Fitting a nanobody to a bacterial STAS/SEC14 protein

The starting design is a 118-residue nanobody with no reliably predicted way of sitting on its target, a bacterial STAS/SEC14 domain-containing protein. All structures and binding effects here are inferred by computation, not measured.

The target's sequence: MKLFENEYVTLSIDENIPCLEWIGKKYMPSEAFKESEEKSLELYLKYKDRHPGMQWFIDASEVGPVSLQDTEWVIENILPQFAAAGLIKEAFVMPTRAIGKITVDNYRSDAGETIEIELFDTTEAAKDWLKS

The starting nanobody: QVQLVESGGGLVQAGGSLRLSCAASRSGVILLVVGWYRQAPGKQRELVADILYDGSTNYADSVKGRFTIARDNAKNTAYLQMNSLKPEDTAVYYCNAEMRLLWFTELWGQGTQVTVSS

Computed backbone of the complex, before any changes:
Amino acid sequence: MKLFENEYVTLSIDENIPCLEWIGKKYMPSEAFKESEEKSLELYLKYKDRHPGMQWFIDASEVGPVSLQDTEWVIENILPQFAAAGLIKEAFVMPTRAIGKITVDNYRSDAGETIEIELFDTTEAAKDWLKS
Amino acid sequence: QVQLVESGGGLVQAGGSLRLSCAASRSGVILLVVGWYRQAPGKQRELVADILYDGSTNYADSVKGRFTIARDNAKNTAYLQMNSLKPEDTAVYYCNAEMRLLWFTELWGQGTQVTVSS
Repeated sequence: MKLFENEYVTLSIDENIPCLEWIGKKYMPSEAFKESEEKSLELYLKYKDRHPGMQWFIDASEVGPVSLQDTEWVIENILPQFAAAGLIKEAFVMPTRAIGKITVDNYRSDAGETIEIELFDTTEAAKDWLKS
Repeated sequence: QVQLVESGGGLVQAGGSLRLSCAASRSGVILLVVGWYRQAPGKQRELVADILYDGSTNYADSVKGRFTIARDNAKNTAYLQMNSLKPEDTAVYYCNAEMRLLWFTELWGQGTQVTVSS
């Protein structure tokens, strides 16, 4: 179910997982990236009760690098709100066939809430993990 | 702020060896792809070697058999062992990494000079 689309990103829900889908189309300037993150949070909050257990799927394979400043901004301003809203899993897809599943350090909020964050080389592997 | 810190350059005689290091300046980051590039005066920057997170490597033809790239994921560090150095290897060597703190980013180091005298 497609919810939002602009030049840079498509946001949708895969009801079978369930997950919010963030599909990047190309490199994003900082403002566009931050807006995509804010829109993702808005849509997660709006739809999470209709889709119990909704997680977050991110296809970053076409986006290219995001600045460290923007990454820190997400950690400080976006992830705490996802964690408070009940997100517990976030799966990223990268375009390298040599990665497989990479376990990264989990996000932990000041209140002790955690989000498990994992990297995958295919959408199929990422969504299989989100279902589990 | 995260930085890539390069070390190990210097002056060496032809036939000698140097080992370059490239390290991320903070814990909690993951180096996904690390590459070494070099730029000689008046030339374009060229890939020398890269290494993926799983240890897969790629080398420029001009350095195959002489250079070895390796990584230590626990230290967020990659190494370029340069053996049998030739004057043609003289360049500024740059580390480039695709890395992750949460999202993916790319950084370049400031470069380290390698000079090979005959």

Residues are numbered sequentially along each chain, not by an antibody scheme. Each mutant is built from and compared with the template, meaning the best design so far.

Following F104W, in the CDR3 loop, the target is predicted to be bound far better than by the starting design. The nanobody now has a definite position. Its Trp104 lies against the target's loop residues Gly64, Pro65, Met94 and Pro95 and nearby Ala98, and makes a backbone hydrogen bond with the target's Val66. The broad indole ring probably suits this largely nonpolar patch by covering more of it than phenylalanine can. This mutant becomes the template.

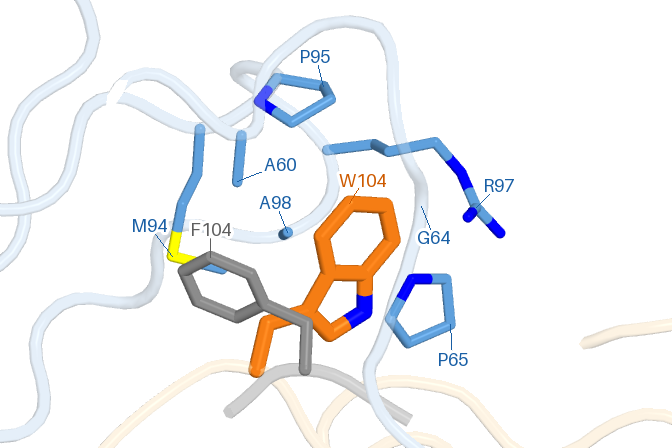
F104W beside the target's Gly64, Pro65, Met94 and Pro95, with the old side chain gray, the new one orange and target residues blue. Each close-up shows one of several predicted models, with close polar atoms joined by dashes; some don't hold up in repeat predictions, and the text doesn't count them.

Here's the takeaway for R100T/L102T/W104F: predicted binding deteriorates. The nanobody shifts on the target. Its Thr100 still reaches the target's Leu119, but lacks arginine's contact with Val104 and hydrogen bond to the Ile102 backbone. Its Thr102 keeps leucine's partners, while Phe104 gives up the target's Gly64, Pro95 and Ala98. Smaller side chains plausibly bury less surface, though their effects can't be separated.

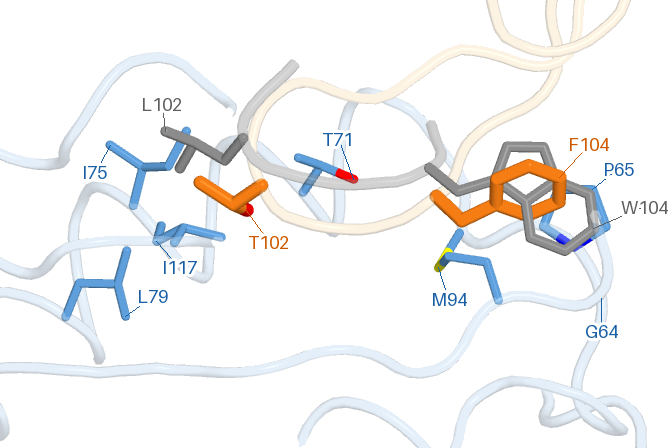
W104F and L102T near the target's Pro65, Met94, Ile75 and Ile117.

Following L32W/E98A, the nanobody is expected to bind far more weakly, and it no longer has a credible placement. In the template, Leu32 of CDR1 grazes the target's Ala98 and Ile102, while Glu98 of CDR3 forms a salt bridge with the target's Arg97. Added bulk, the missing charge or both could be responsible.

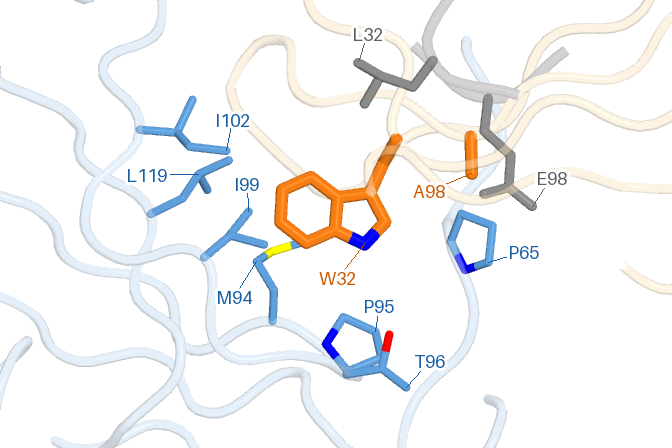
L32W and E98A with the target's Pro65, Met94, Ile99 and Ile102.

What L107N does to modelled binding is weaken it. The nanobody's Leu107, in CDR3, rests against Leu68 on a target helix, whereas polar asparagine finds no steady partner. The nanobody moves, gaining a salt bridge to the target's Glu72 but losing the one to Arg97. The leucine pairing seems to help hold it in place.

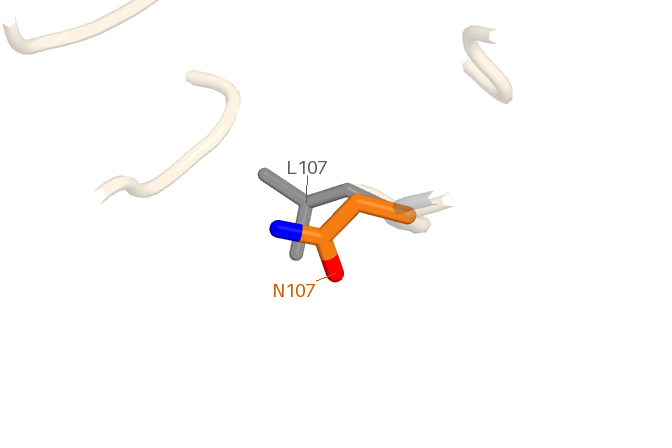
L107N, with the old binder laid onto the new pose and no target residue near enough to draw.

With V33N, predicted binding goes down. The nanobody's Val33, in CDR1, only brushes the target's Arg97, and asparagine makes no lasting contact. Farther off, its Trp103 leaves the target's Thr71 and Val74 for Trp22 and Phe33. Valine may help support the binding loops, but the contacts don't clearly explain the decline.

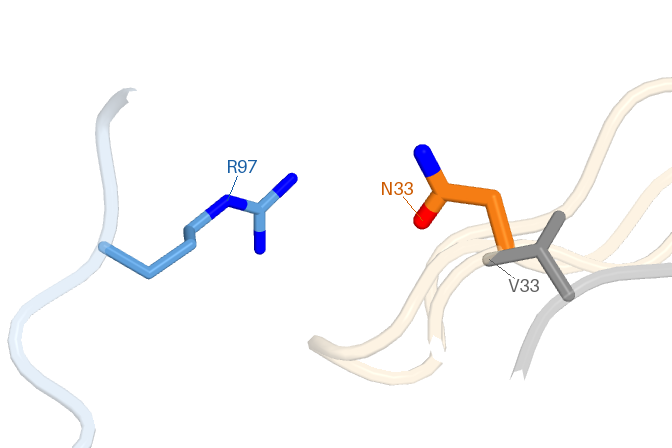
V33N next to the target's Arg97.

Following V33F/Y53R, the target is expected to be bound far worse than by the template, and no dependable complex emerges. The nanobody's Val33 has little contact to lose, and its Tyr53 in CDR2 has none that persists. Crowding by the new ring or a poorly placed positive charge is possible, but both are guesses.

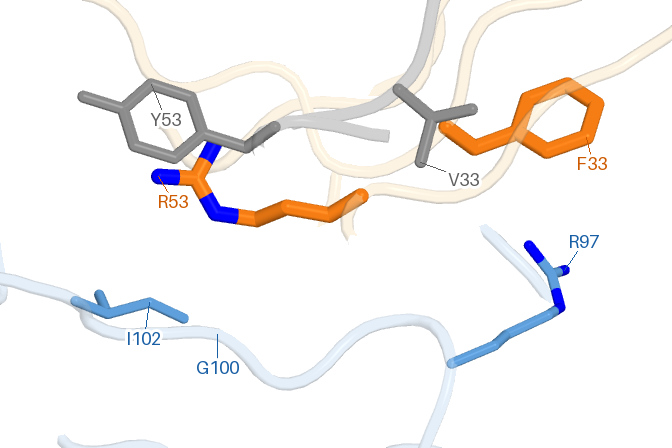
V33F and Y53R near the target's Arg97, Gly100 and Ile102.

The takeaway for Y53W/L101I/T105A is that computed binding deteriorates sharply, leaving the nanobody's position uncertain. In the template's CDR3, Leu101 touches the target's Thr71, while Thr105 hydrogen-bonds to that residue and leans on the target's Leu68. Alanine has no hydroxyl to offer, which may matter, although the larger ring at 53 and altered branching at 101 could too.

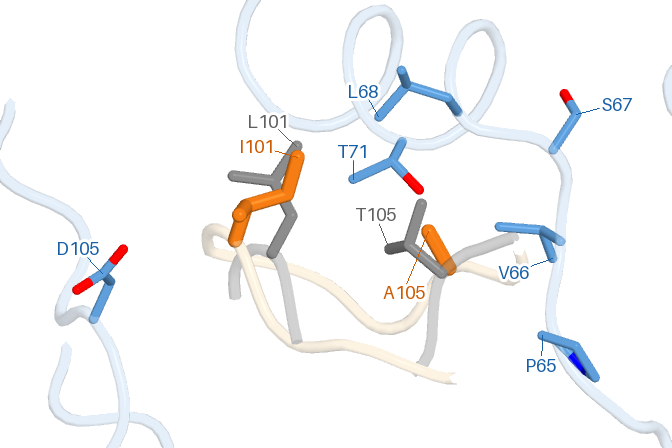
T105A and L101I beside the target's Val66, Leu68 and Thr71.

Following L32F/L102F/T105Y, the nanobody is predicted to bind much more weakly and cannot be placed with confidence. The template's Leu102 sits against the target's Ile75 and Ile117, its Thr105 against Leu68, and its Leu32 at the fringe of the interface. Each becomes a larger aromatic residue, so the combination may simply not fit.

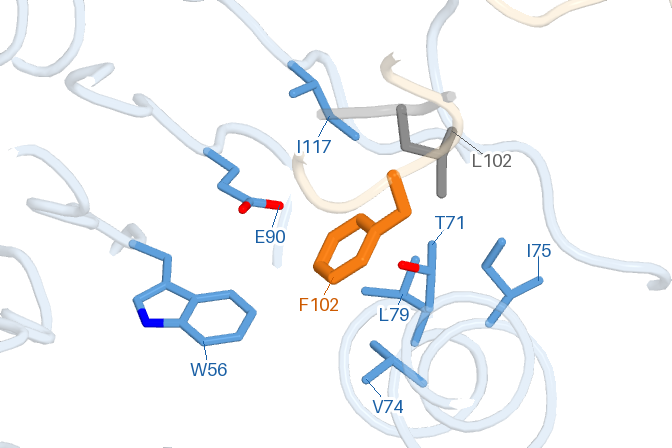
L102F among the target's Trp56, Ile75, Leu79 and Ile117.

What L102P/W104Y/T105V does to predicted binding is weaken it greatly, with no settled arrangement left to inspect. All three substitutions alter CDR3 residues that engage the target. Proline restricts the backbone, tyrosine offers the target's Pro65 and Pro95 a smaller ring, and valine lacks a hydroxyl for the target's Thr71. Any of these could contribute.

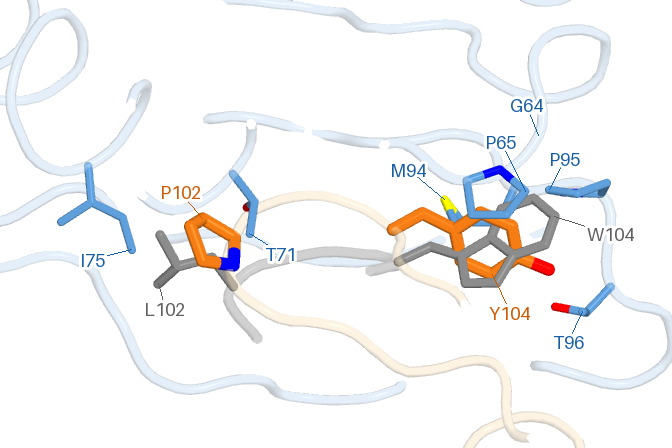
W104Y and L102P with the target's Pro65, Ile75, Met94 and Pro95.

With L52N/R100F, modelled binding goes up by a wide margin. The nanobody's Phe100 gives up arginine's hydrogen bond but keeps the target's Val104 and Leu119 and adds Phe92, Met94 and Ile117. This greasy patch, largely on strands, probably prefers a ring to a charge. In CDR2, Asn52 reaches the target's Arg97 where leucine had no steady partner, and Tyr53 meets the target's Ala98. Either substitution could drive the gain, and both enter the template.

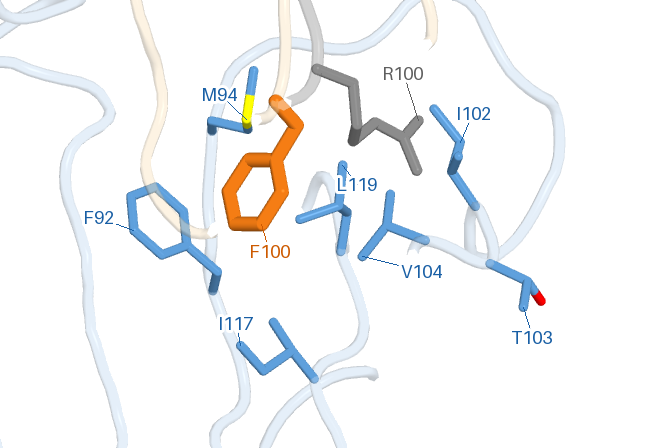
R100F beside the target's Phe92, Met94, Val104, Ile117 and Leu119.

Here's the takeaway for E98G/F100W: expected binding deteriorates. The nanobody's Trp100 touches the same target residues as phenylalanine, so its extra size brings no new partners. Its Gly98 loses glutamate's contact with the target's Pro65, and its Tyr53 parts from the target's Ala98. A looser CDR3 or an overfilled patch might explain the result.

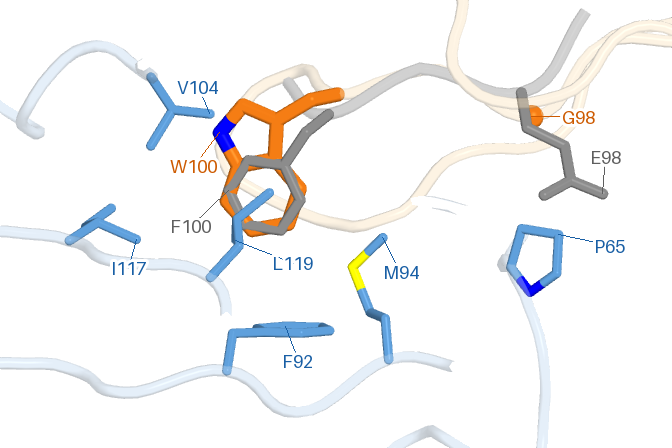
F100W and E98G with the target's Pro65, Phe92, Met94 and Leu119.

Following D54G/L101M/L102G, the target is predicted to be bound better than by the template. The nanobody's Gly54 trades aspartate's contact with the target's Arg97 for a backbone hydrogen bond with Ile99. Its Met101 settles against the target's Leu68 and Thr71, which leucine only skims in the template. Its Gly102 sheds leucine's hydrophobic contacts, but positions 101 and 102 both make backbone hydrogen bonds to the target's Tyr107. Elsewhere, the nanobody's Arg26 gains a salt bridge with the target's Asp110. Glycine may let the loops approach more closely, though no substitution is tested alone. All three join the template.

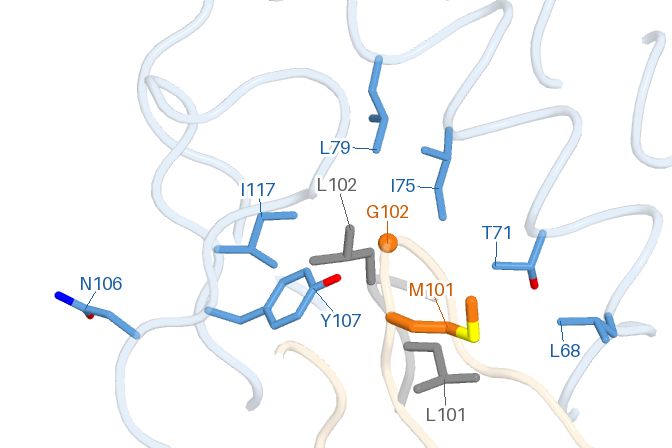
L102G and L101M near the target's Leu68, Thr71, Ile75 and Tyr107.

Following N52L/M101G/W104E, the nanobody is expected to bind far more weakly, and its placement becomes unreliable. The mutant removes Asn52, which now hydrogen-bonds to the backbone of the target's Arg97, along with the methionine side chain lying on the target's Leu68 and Thr71. It also replaces the nanobody's Trp104 with a charge facing a nonpolar patch. That looks especially costly, but its share is unknown.

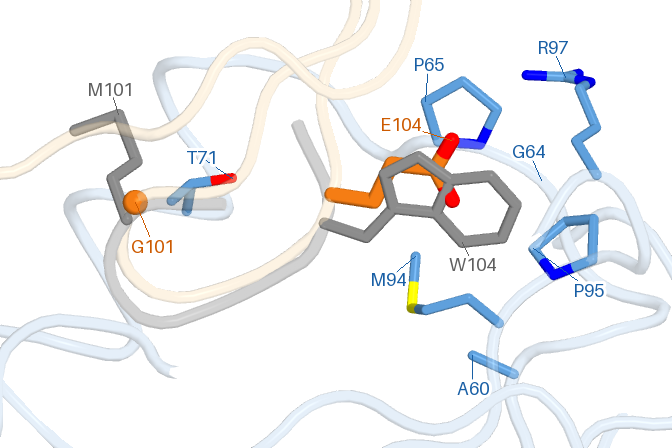
W104E and M101G with the target's Pro65, Thr71, Met94 and Pro95.

What R26Q/G54S/E98P does to computed binding is weaken it substantially. The nanobody's Gln26 loses the salt bridge to the target's Asp110, and its Ser54 merely brushes the target's Ile99, without glycine's backbone bond. Its Pro98 loses both Pro65 and Arg97 on the target and may distort CDR3. New contacts elsewhere apparently don't compensate.

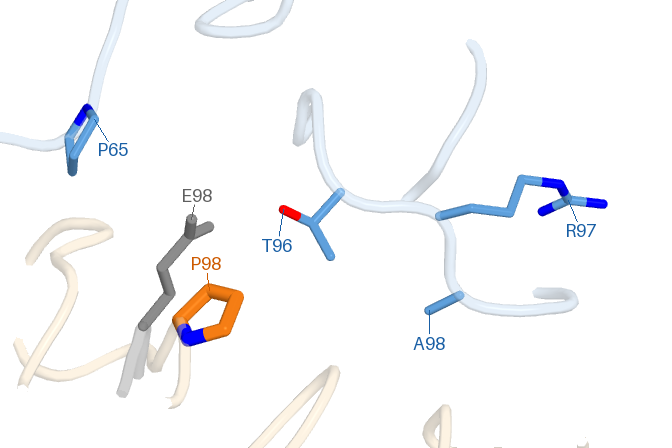
E98P beside the target's Pro65, Thr96, Arg97 and Ala98.

With R26N, predicted binding stays about where it is. This CDR1 substitution removes the salt bridge to the target's Asp110, and the nanobody's Met101 also loses its backbone bond to the target's Tyr107. Neither seems essential, which suggests that the previous mutant suffers more from G54S, E98P or both than from losing arginine. The template is unchanged.

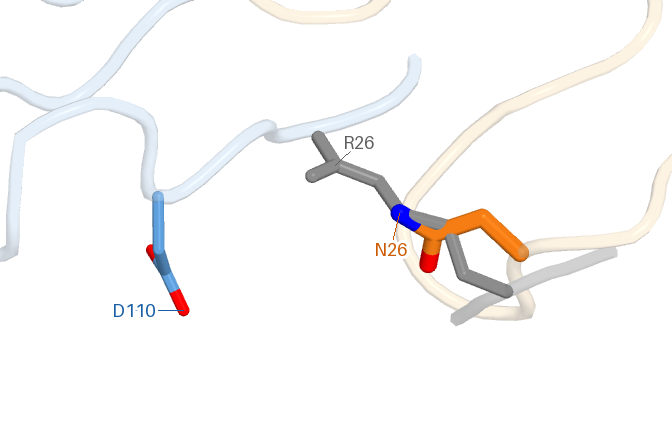
R26N near the target's Asp110.

The best design overall carries L52N/D54G/R100F/L101M/L102G/F104W. It has a confidently modelled interface and is predicted to bind far better than the starting nanobody.

Its sequence: QVQLVESGGGLVQAGGSLRLSCAASRSGVILLVVGWYRQAPGKQRELVADINYGGSTNYADSVKGRFTIARDNAKNTAYLQMNSLKPEDTAVYYCNAEMFMGWWTELWGQGTQVTVSS

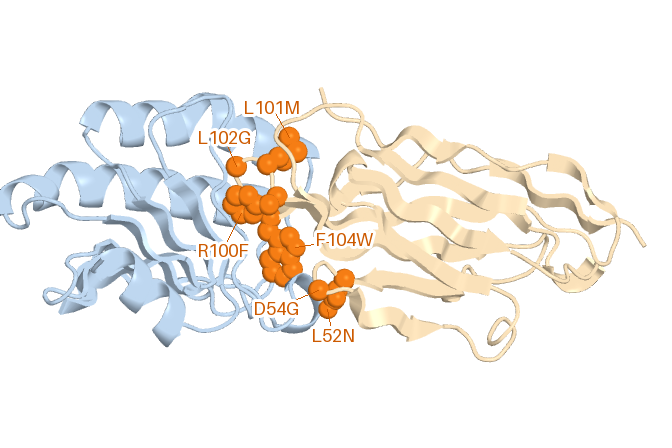
The whole final complex, with the target pale blue, the nanobody pale orange and side chains that differ from the start as orange spheres.

Against this target, the predictions favor a CDR3 that lays aromatic rings on nonpolar surfaces. The clearest case is tryptophan at 104, against the target's Pro65, Met94 and Pro95. Phenylalanine at 100 covers the target's Phe92, Ile117 and Leu119. The nanobody's Trp103, never itself substituted, sits against the target's Trp22, Phe33 and Ile58. Along the target helix bearing Leu68 and Thr71, leucine is favored at 107, accompanied by methionine at 101 and a hydrogen-bonding threonine at 105.

Around that core, the predictions favor asparagine at 52 and glutamate at 98 to meet the target's Arg97, and glycines at 54 and 102 for backbone bonds to the target's Ile99 and Tyr107, though this evidence comes from combined substitutions. The charge at nanobody position 26 appears optional. The predictions discourage polar asparagine in place of the nanobody's Val33 or Leu107, along with combinations that replace its Trp104, Glu98 or Thr105, or put bulky rings at 32 or 33.